Scientist: The binder here is an antibody Fv, and it covers a mostly greasy patch on the edge of its target. Strand residues V2, T3, F4, R29, M55, F56 and E58 lie beside two loop stretches, one from P5 to H13 and one from M82 to P85, with P65 close by. The target is a cupin domain-containing protein from Pseudomonadota, possibly one domain of a longer chain.
Target sequence: MVTFPPNGYTPAHRHPGSVNAVVLEGTVRSQMEGGPPTAYTVGQTWFEAPRALHMFAENPDPVHPAKLLATFVADTNCGPLMLPPDEN
Starting design, heavy chain (HC) then light chain (LC): VH: QVQLVQSGAEVKKPGASVKVSCRASGYTITESGISWVRQAPGQGLEWMGWIRPISGSTDYSQKLQGRVTMTTDTSTNTVYMELRTLQSDDTAVYYCARDSRGSIFTFTDDGMHVWGQGTTVTVSS VL: DVVMTQSPLSLPVTLGQPASISCRSSQSLVDIDGDTLLNWFQQGPGQSPRRLIYKVSNRSSGVPDRFSGSGSGTDFTLKISRVEAEDVGVYYCMQDLHSPYTFGGGTKVEIK

Modelled complex:
């Protein structure tokens, strides 16, 4: 489970496998490369294909936290789950 | 080496605008946030706001709402701060600073808050 | 806005002696994760500020271990165990939990 403090965010990153994210609390604004930035609310989901560039995710609320559940599907021994944006 | 290099000093009349640039080298500007802080002559530090270059999100000090705009040019690895409707009490040194606060993870061990060299803006009638 | 109050405003010190600077915030600086978002900056004469300490007690990279921070909630202290000539300048505490982020008024450290 990932918690975003008020105004919390991620840098650009990739994952070695696929990710399904579902918002559990608050709002998460997220952008995948090639798509528009999109605000997701409770119960809404997005998908990240293996090694797709996740431009950012952020909690736009300056007061309340946000939470999401990230479910990873990756090979065993795949290394770190968070990869820099310039890795293959 | 990580650096922030700012544009040169400016002299402005009341009512004008100023746009200060802050160019990053040694890292990609979209990897973290940028805060702007100013310091009037003989005074302390005043936070103006932050921008997240990757998303374009901003938070401006309420004191400056409506007069300040921060933008990013990723092709030149640069952030800009524009302050409009200048008055004499906007005379200050303006700093940009790398701001990783609020990031829930990072790929670098950047425990240092990197600052630009400052840009003097003088507003005189 | 969170008011950050520093004392003293001026701190003349003798080389090799300790120095202590206080900072008080008008609100708790503890976030939802239990971190306390209190920072210390140093600004030498004619220089840009640099961060010395973050999250109360963590030294930034390259900061000598003669600098230490402590405190909790709303009361914080920066200590220099043995002042050196290069330590002259103005020291600011700063909170970055509540927007707008705010600095203390500064403490000028000088060699007497």
């Amino acid at each position: 489970m990932v918690t975003f403090p008020p105004n919390g965010y991620t840098p650009a990153h990739r994952h070695p496998g696929s990710v399904n994210a579902v918002v559990l609390e608050g709002t998460v604004r997220s952008q995948m490369e090639g798509g528009p930035p999109t605000a997701y609310t409770v119960g809404q989901t997005w998908f990240e294909a293996p090694r797709a560039l996740h431009m950012f995710a952020e909690n736009p609320d300056p007061v309340h936290p946000a939470k999401l559940l990230a479910t990873f599907v990756a090979d065993t021994n795949c290394g770190p789950l968070m990869l820099p944006p310039d890795e293959n | 080496q990580v650096q922030l290099v700012q544009s040169g000093a400016e002299v402005k009349k009341p009512g004008a605008s100023v746009k200060v640039s802050c160019r990053a080298s040694g890292y990609t500007i979209t990897e973290s946030g940028i805060s702007w802080v100013r310091q009037a002559p003989g005074q302390g530090l005043e936070w103006m706001g932050w921008i997240r270059p990757i998303s374009g999100s901003t938070d401006y000090s309420q004191k400056l709402q409506g007069r300040v705009t921060m933008t990013t040019d990723t092709s030149t690895n640069t952030v800009y701060m524009e302050l409009r409707t200048l008055q004499s009490d906007d005379t200050a040194v303006y700093y940009c600073a790398r701001d990783s606060r609020g990031s829930i993870f990072t790929f670098t061990d950047d425990g240092m808050h990197v600052w630009g060299q400052g840009t003097t803006v003088t507003v005189s009638s | 806005d969170v008011v950050m109050t520093q004392s003293p405003l001026s701190l003349p010190v003798t080389l090799g002696q300790p120095a202590s600077i206080s900072c008080r915030s008008s609100q708790s600086l503890v976030d939802i994760d239990g971190d306390t978002l209190l920072n210390w900056f140093q600004q030498g004469p004619g220089q840009s500020p640099r961060r010395l300490i973050y999250k109360v007690s963590n030294r930034s990279s390259g900061v000598p271990d003669r600098f230490s921070g402590s405190g909790s909630g709303t009361d914080f202290t920066l200590k220099i165990s043995r002042v050196e000539a290069e330590d002259v300048g103005v020291y600011y505490c700063m909170q970055d939990l509540h927007s707008p982020y705010t600095f203390g008024g500064g403490t000028k450290v000088e060699i007497k």

Colleague: Every structure and every binding effect we discuss is a computer prediction; none of it has been measured at the bench. Residues are counted straight along each chain. In the starting model, HC W50, R52, I54, S55 and S57 cover target N7, Y9, M55, F56 and E58. HC G102, S103, I104, F105 and F107 run along target F4, Y9 to H13 and M82 to P84. LC I32 rests against target P5 and P65.

Scientist: Take HC S32R + S55W on that starting design. What do the two serines do beforehand?

Colleague: S32 only grazes target Y9. S55 sits against target F56 and hydrogen-bonds to E58. With both replacements, predicted binding is sharply reduced, so the starting design remains the current lead. The model finds no settled placement for the variant, so there are no new contacts to read. Tryptophan is far larger than serine, and probably crowds a spot that suits something small, but R32 could share the blame.

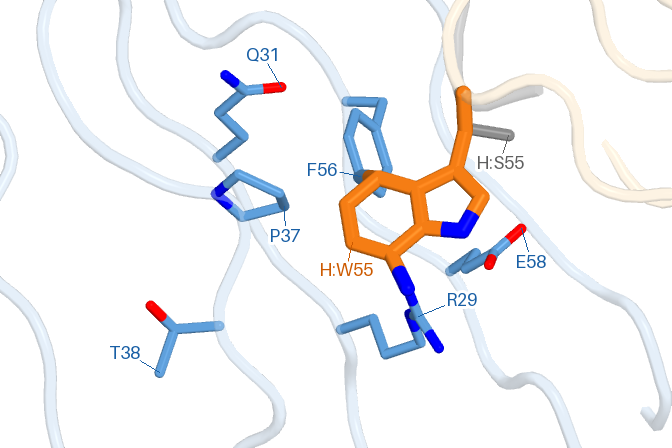
Close-up of HC S55W, with the old side chain in gray, the new one in orange and target residues R29, Q31, P37, T38, F56 and E58 in blue. Dashes in these pictures mark polar contacts in a single prediction; the text goes by what most predictions agree on, which may be fewer bonds.

Scientist: Now HC S55R + S57Y. Both serines hydrogen-bond to target E58, and S55 also touches F56. How does this design fare?

Colleague: Computed binding goes down, though not as drastically, and the current lead stays. R55 does form a salt bridge with target E58, but it also comes close to target R29, which has the same charge. Y57 merely skims E58. The backbone of HC R101 gains a hydrogen bond to Y9, while HC W50 loses N7, HC I54 loses M55 and LC I32 loses P5. Repulsion between the two arginines is a likely part of the cost.

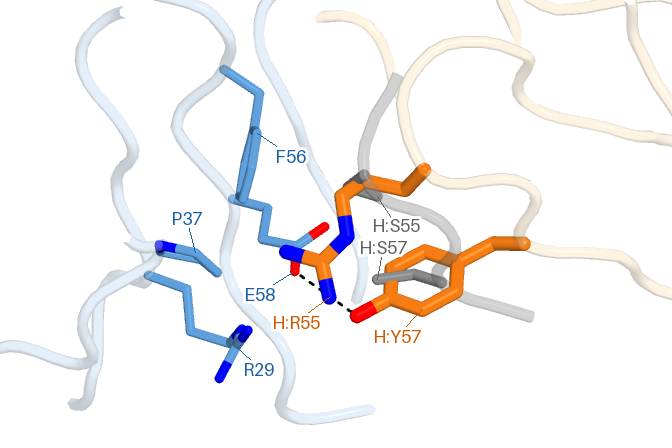
Close-up of HC S55R and S57Y beside target residues R29, P37, F56 and E58.

Scientist: What about trimming the same region with HC W50A + S55G? W50 lies against target N7, and S55 has the contacts you just described.

Colleague: This design is predicted to diminish binding, and the current lead is unchanged. Neither A50 nor G55 keeps a lasting contact with the target. HC I54 also lets go of M55, and HC S57 loses its hydrogen bond to E58. The likely reason is simply missing side chain: alanine offers little surface, and glycine has no polar group to offer E58. The pair doesn't show which replacement costs more.

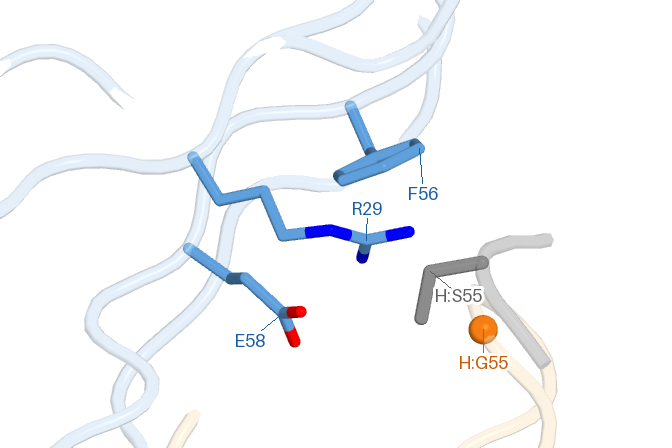
Close-up of HC S55G near target residues R29, F56 and E58.

Scientist: Moving to the third heavy-chain loop, consider HC R101H + F105M. What are they touching in the current lead?

Colleague: R101 has only a glancing contact with target Y9. F105 is buried against T10, P11, H13 and M82. Predicted binding is essentially unchanged, so the design is not carried forward. H101 still just brushes Y9, and M105 reaches the same four residues as the phenylalanine did. Methionine is also large and nonpolar, which probably explains why it can stand in here.

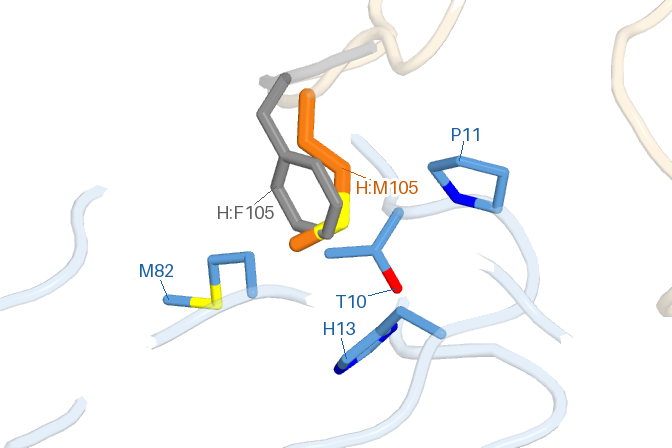
Close-up of HC F105M with target residues T10, P11, H13 and M82.

Scientist: Next, two tyrosines: HC R52Y + I54Y. R52 looks busy.

Colleague: It is. R52 hydrogen-bonds to the backbone of target N7, lies against Y9 and forms a salt bridge with E58. I54 sits on M55 and F56. Predicted affinity falls by a large margin, and the current lead holds. The model cannot place this variant with any certainty. Tyrosine has no positive charge, so it can't replace the salt bridge to E58, a plausible reason for the loss. How much I54Y adds is unknown.

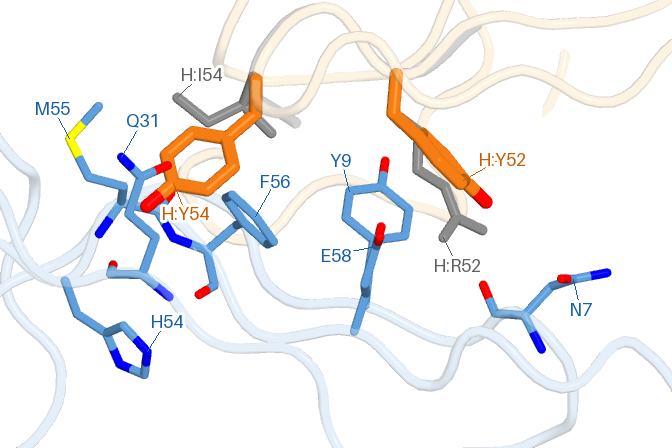
Close-up of HC R52Y and I54Y, with the variant laid onto the earlier design's pose, near target residues N7, Y9, Q31, H54, M55, F56 and E58.

Scientist: Then HC S55N + R101S. That returns to the serine touching F56 and E58, and to the arginine that grazes Y9.

Colleague: This pair is predicted to boost binding, and it becomes the current lead. N55 keeps both the contact with target F56 and the hydrogen bond to E58. S101 brushes Y9 much as the arginine did, and LC I32 now also reaches T3. Asparagine is polar, uncharged and modest in size, so it plausibly suits position 55. Still, the contacts hardly change, and they don't show which replacement brings the gain.

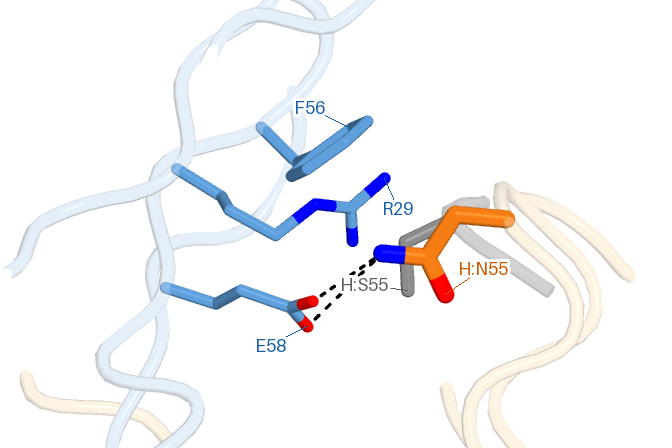
Close-up of HC S55N with target residues R29, F56 and E58.

Scientist: On that new lead, what happens with HC G33F + I104M?

Colleague: Beforehand, G33 just skims target Y9. I104 nestles against F4, P5 and T10, and its backbone shares a hydrogen bond with the backbone of Y9. Together the replacements bring a severe drop in predicted binding, so N55 and S101 stay in place without them. No reliable placement emerges. A bulky phenylalanine where there was no side chain at all may well be hard to accommodate, but the longer M104 could also be responsible.

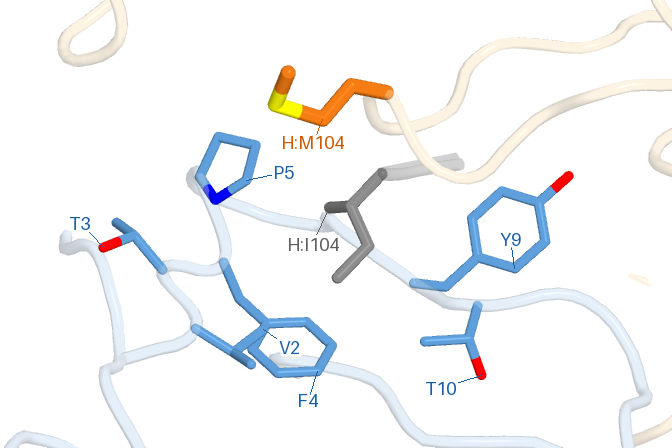
Close-up of HC I104M, with the variant laid onto the earlier design's pose, near target residues V2, T3, F4, P5, Y9 and T10.

Scientist: HC R52Y comes up again, this time as R52Y + F107Y. R52 holds N7, Y9 and E58 as before. And F107?

Colleague: F107 sits against target H13, M82, L83 and P84. Computed binding goes down steeply, and the current lead stays. Again the model gives no dependable arrangement. Losing the positive charge opposite E58 is the likeliest common thread with the earlier R52Y design. Whether the hydroxyl that F107Y adds to a greasy contact does harm can't be told from this pair.

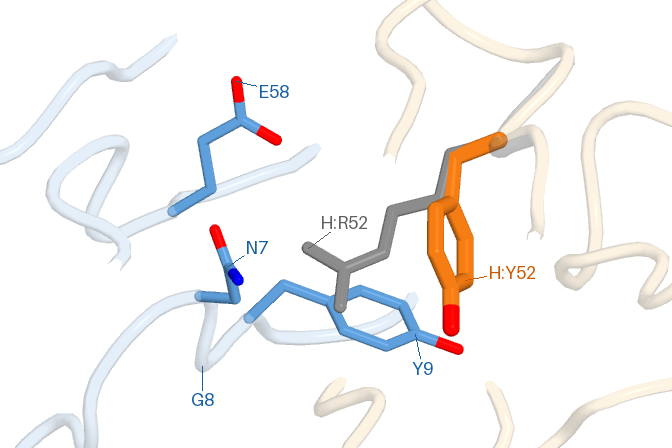
Close-up of HC R52Y, with the variant laid onto the earlier design's pose, near target residues N7, G8, Y9 and E58.

Scientist: Consider HC I54F + F105I. In the current lead I54 rests on target F56, and F105 still covers T10, P11, H13 and M82.

Colleague: Predicted binding is reduced, and the lead is kept. Locally things look sound: F54 touches both Y9 and F56, and I105 keeps all four of its partners. The damage appears nearby, where HC W50 loses N7, R52 loses its salt bridge with E58 and S57 loses its hydrogen bond to the same glutamate. The larger F54 may be disturbing its neighbors, though the pairing leaves that open.

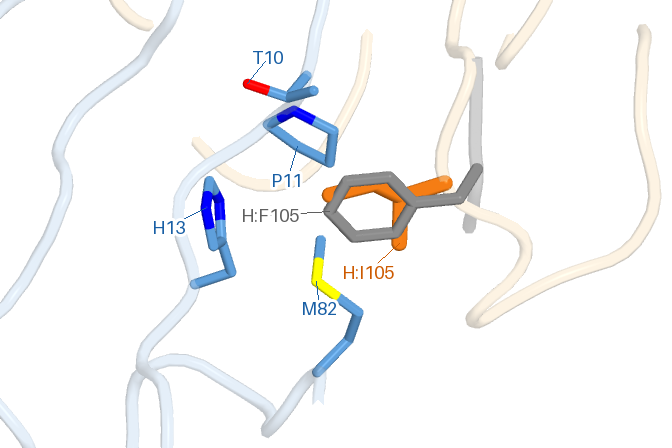
Close-up of HC F105I with target residues T10, P11, H13 and M82.

Scientist: Now one replacement on each chain: HC G33N + LC D33L. What do the originals contribute?

Colleague: Very little. HC G33 grazes target Y9, and LC D33 grazes T3. With both replaced, predicted binding is improved, and this design becomes the current lead. N33 now sits firmly against Y9, while L33 covers T3 and P5. A nonpolar leucine probably suits that proline better than a charged aspartate does. Both positions gain contact, so the credit can't be divided.

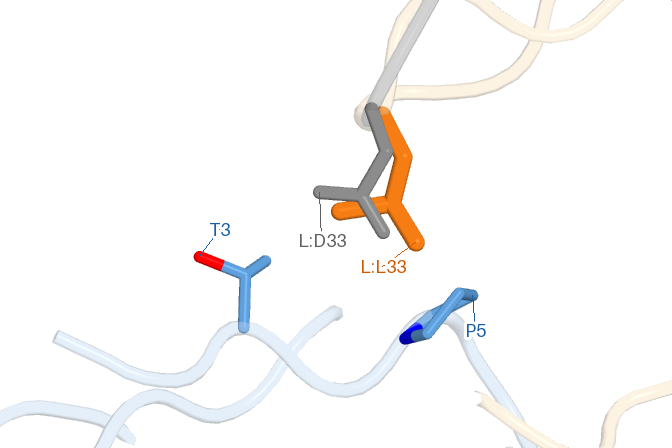
Close-up of LC D33L with target residues T3 and P5.

Scientist: HC F105M returns in a new pairing, S101Y + F105M. S101 only skims Y9, and F105 has its usual four partners.

Colleague: This time predicted affinity falls, so the lead stands. Y101 touches Y9 as lightly as serine did, M105 again meets T10, P11, H13 and M82, and HC I104 even picks up P5. Nothing in those contacts accounts for the loss. The bulk of Y101 is one suspect, since M105 came through without a penalty beside H101, but that was in an earlier background.

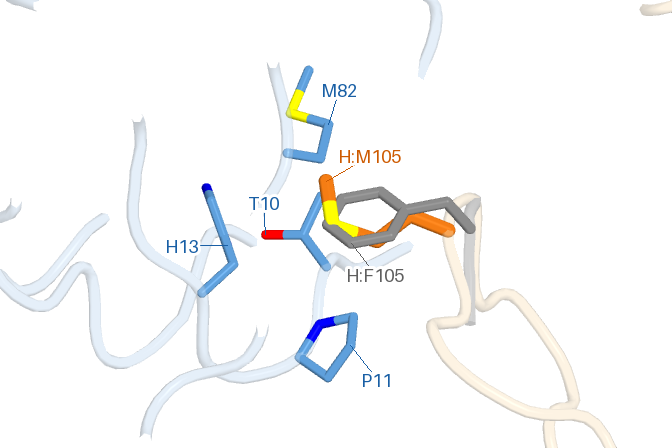
Close-up of HC F105M with target residues T10, P11, H13 and M82.

Scientist: And HC R52Y + F105I? The arginine still has N7, Y9 and E58, and the phenylalanine has the same greasy pocket.

Colleague: Predicted binding is heavily reduced, and the current lead remains. The model again fails to settle the binder on the target. I105 kept its contacts in the design with I54F, so the lost charge at position 52 looks like the more probable cause, as an inference.

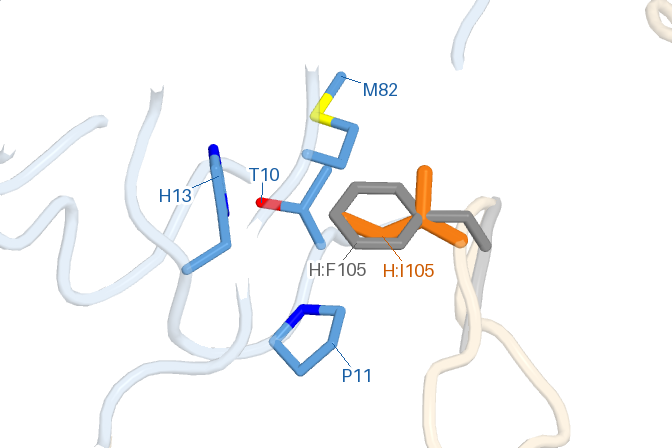
Close-up of HC F105I with target residues T10, P11, H13 and M82.

Scientist: What does HC S101D + I104S do? One grazes Y9; the other touches F4 and T10 and pairs backbone to backbone with Y9.

Colleague: It is predicted to diminish binding greatly, and it is set aside. There is no trustworthy placement to inspect. S104 is small and polar, so it probably can't fill the nonpolar space that isoleucine takes up beside F4. D101 introduces a negative charge, and its share is unresolved.

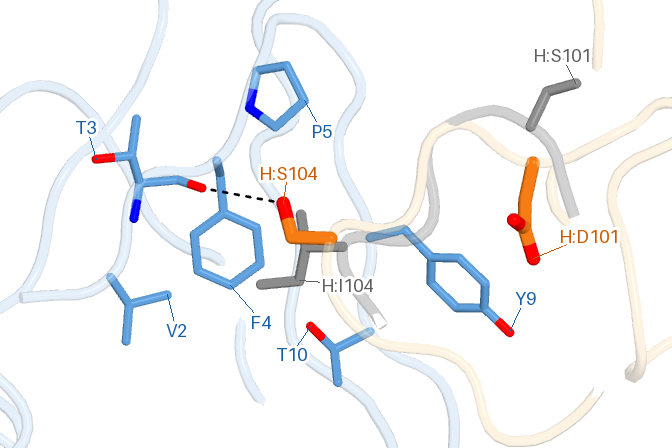
Close-up of HC I104S and S101D near target residues V2, T3, F4, P5, Y9 and T10.

Scientist: Next is HC R52Y + LC I32Y. The light-chain isoleucine now lies against T3, P5 and P65, and R52 keeps its three partners.

Colleague: Computed binding goes down by a wide margin, and the current lead carries on. Once more the binder has no clear position on the target. The missing arginine charge fits this result as it fits the other R52Y designs. LC Y32 is larger and more polar than isoleucine, but its own effect is hidden.

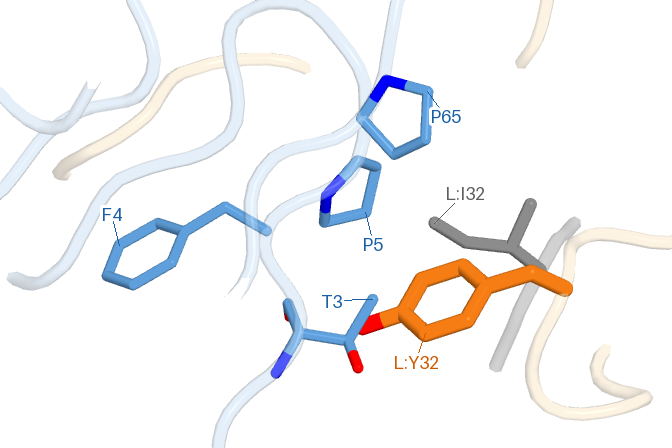
Close-up of LC I32Y, with the variant laid onto the earlier design's pose, near target residues T3, F4, P5 and P65.

Scientist: Staying on the light chain, try LC I32V + L97T. Does L97 meet the target at all?

Colleague: Not in any lasting way, whereas I32 has T3, P5 and P65. Predicted affinity rises, and this design is the new current lead. V32 keeps all three partners, and T97 stays out of contact just as leucine did. Valine is a slightly smaller nonpolar side chain, so it is no surprise that the contact survives, but the contacts don't explain why the prediction improves.

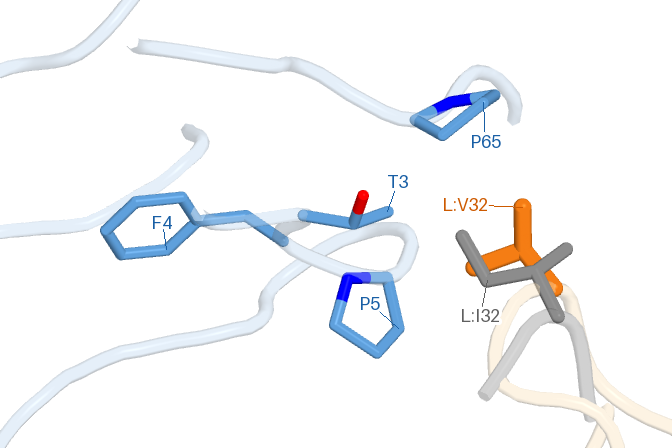
Close-up of LC I32V with target residues T3, F4, P5 and P65.

Scientist: HC I104S appears again, now as S103I + I104S. S103 rests on Y9, and I104 has F4, T10 and the backbone pairing with Y9.

Colleague: Predicted binding drops dramatically, so the lead is untouched. Here, I103 touches Y9 and P11. S104 retains the backbone pairing, and its side chain adds hydrogen bonds to T10 and to the backbone of Y9. What disappears is the nonpolar contact with F4 and T10. The extra hydrogen bonds apparently don't make up for it, though I103 may also play a part.

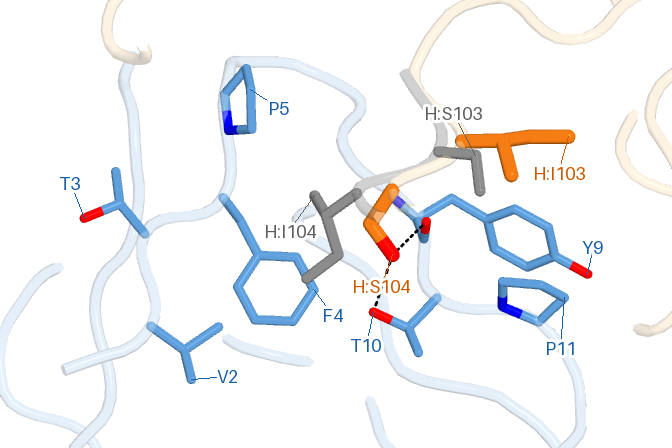
Close-up of HC I104S and S103I near target residues V2, T3, F4, P5, Y9, T10 and P11.

Scientist: Then HC D110N + LC L33F. L33 covers T3 and P5; what about D110?

Colleague: D110 has no steady partner on the target, and neither does N110. Predicted binding is about level with the current lead, which therefore stays. F33 meets the same T3 and P5 as leucine. Both side chains are nonpolar, which probably matters more here than their exact shape.

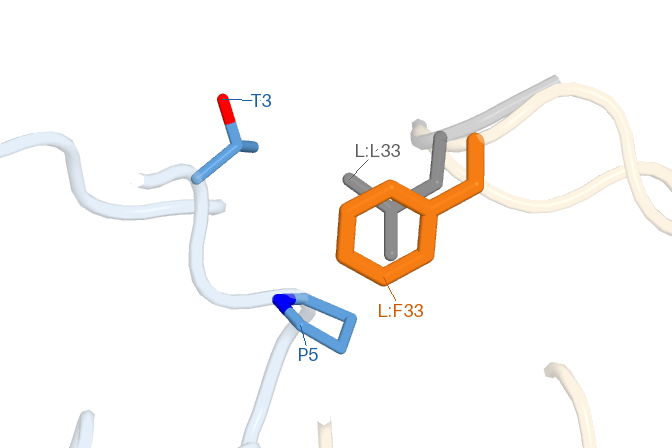
Close-up of LC L33F with target residues T3 and P5.

Scientist: And HC S101D + F107N? S101 still only brushes Y9, while F107 spans P11, H13, M82, L83 and P84.

Colleague: The design suffers a large predicted loss, and the current lead is kept. D101 touches Y9 as faintly as before, but N107 has no lasting target contact. HC I54 comes off F56, S103 off Y9, and F105 off H13. Small, polar asparagine is a poor substitute for phenylalanine on such a greasy surface, which likely contributes. D101 may add to the harm.

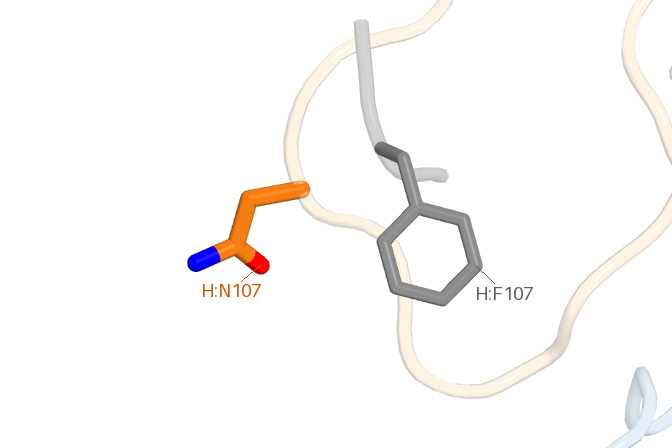
Close-up of HC F107N, with the old binder laid onto the new pose and no target residue close enough to be drawn.

Scientist: So which design stands at the end, and how does it differ from the start?

Colleague: The overall best is the one that gained LC I32V + L97T. It also carries HC S55N + R101S and HC G33N + LC D33L, and its predicted binding is far above the starting design's.
Best design, HC then LC: VH: QVQLVQSGAEVKKPGASVKVSCRASGYTITESNISWVRQAPGQGLEWMGWIRPINGSTDYSQKLQGRVTMTTDTSTNTVYMELRTLQSDDTAVYYCARDSSGSIFTFTDDGMHVWGQGTTVTVSS VL: DVVMTQSPLSLPVTLGQPASISCRSSQSLVDVLGDTLLNWFQQGPGQSPRRLIYKVSNRSSGVPDRFSGSGSGTDFTLKISRVEAEDVGVYYCMQDTHSPYTFGGGTKVEIK

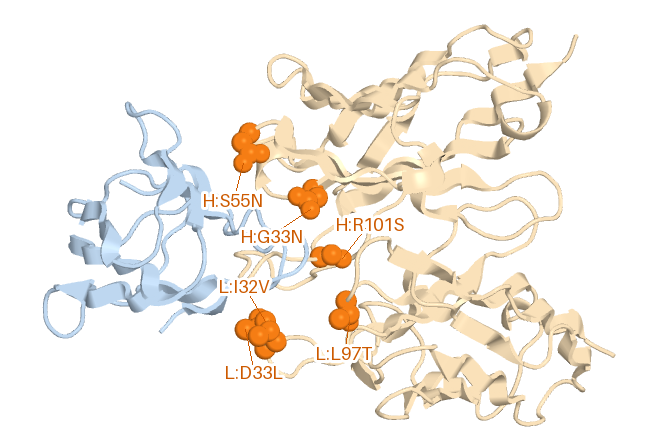
The whole final complex, with the target in pale blue, the binder in pale orange and the side chains that differ from the start as orange spheres.

Scientist: What does this target want from a binder, then?

Colleague: The predictions favor a positive charge at HC 52, where arginine meets N7, Y9 and E58. All four designs with tyrosine there lose heavily, though each carried a second replacement. At HC 55 they favor a modest, uncharged polar side chain that reaches E58 while resting on F56. Asparagine appears in a winning pair, whereas tryptophan, arginine and glycine all appear in losing ones.

Scientist: And the greasy side?

Colleague: HC 104 should stay isoleucine: serine and methionine both come with large losses, always in pairs. HC 107 favors phenylalanine against the M82 to P84 loop, again on paired evidence. HC 105 needs a sizeable nonpolar side chain. Methionine and isoleucine keep its contacts, but neither improves the prediction. On the light chain, 32 and 33 favor nonpolar side chains against T3 and P5, with valine and leucine in the best design.

Scientist: What about the less certain positions?

Colleague: HC W50 is worth keeping for N7, though alanine was only tried beside S55G. HC 33 accepts asparagine against Y9, while phenylalanine there falls in a losing pair. HC 101 has little contact to gain. Serine sits in the best design, and aspartate is best avoided, since both designs with it lose badly. Overall, the predictions favor keeping the charge opposite E58 and the nonpolar cover over F4, P5 and M82 to P84, and avoiding bulk or a second positive charge near R29.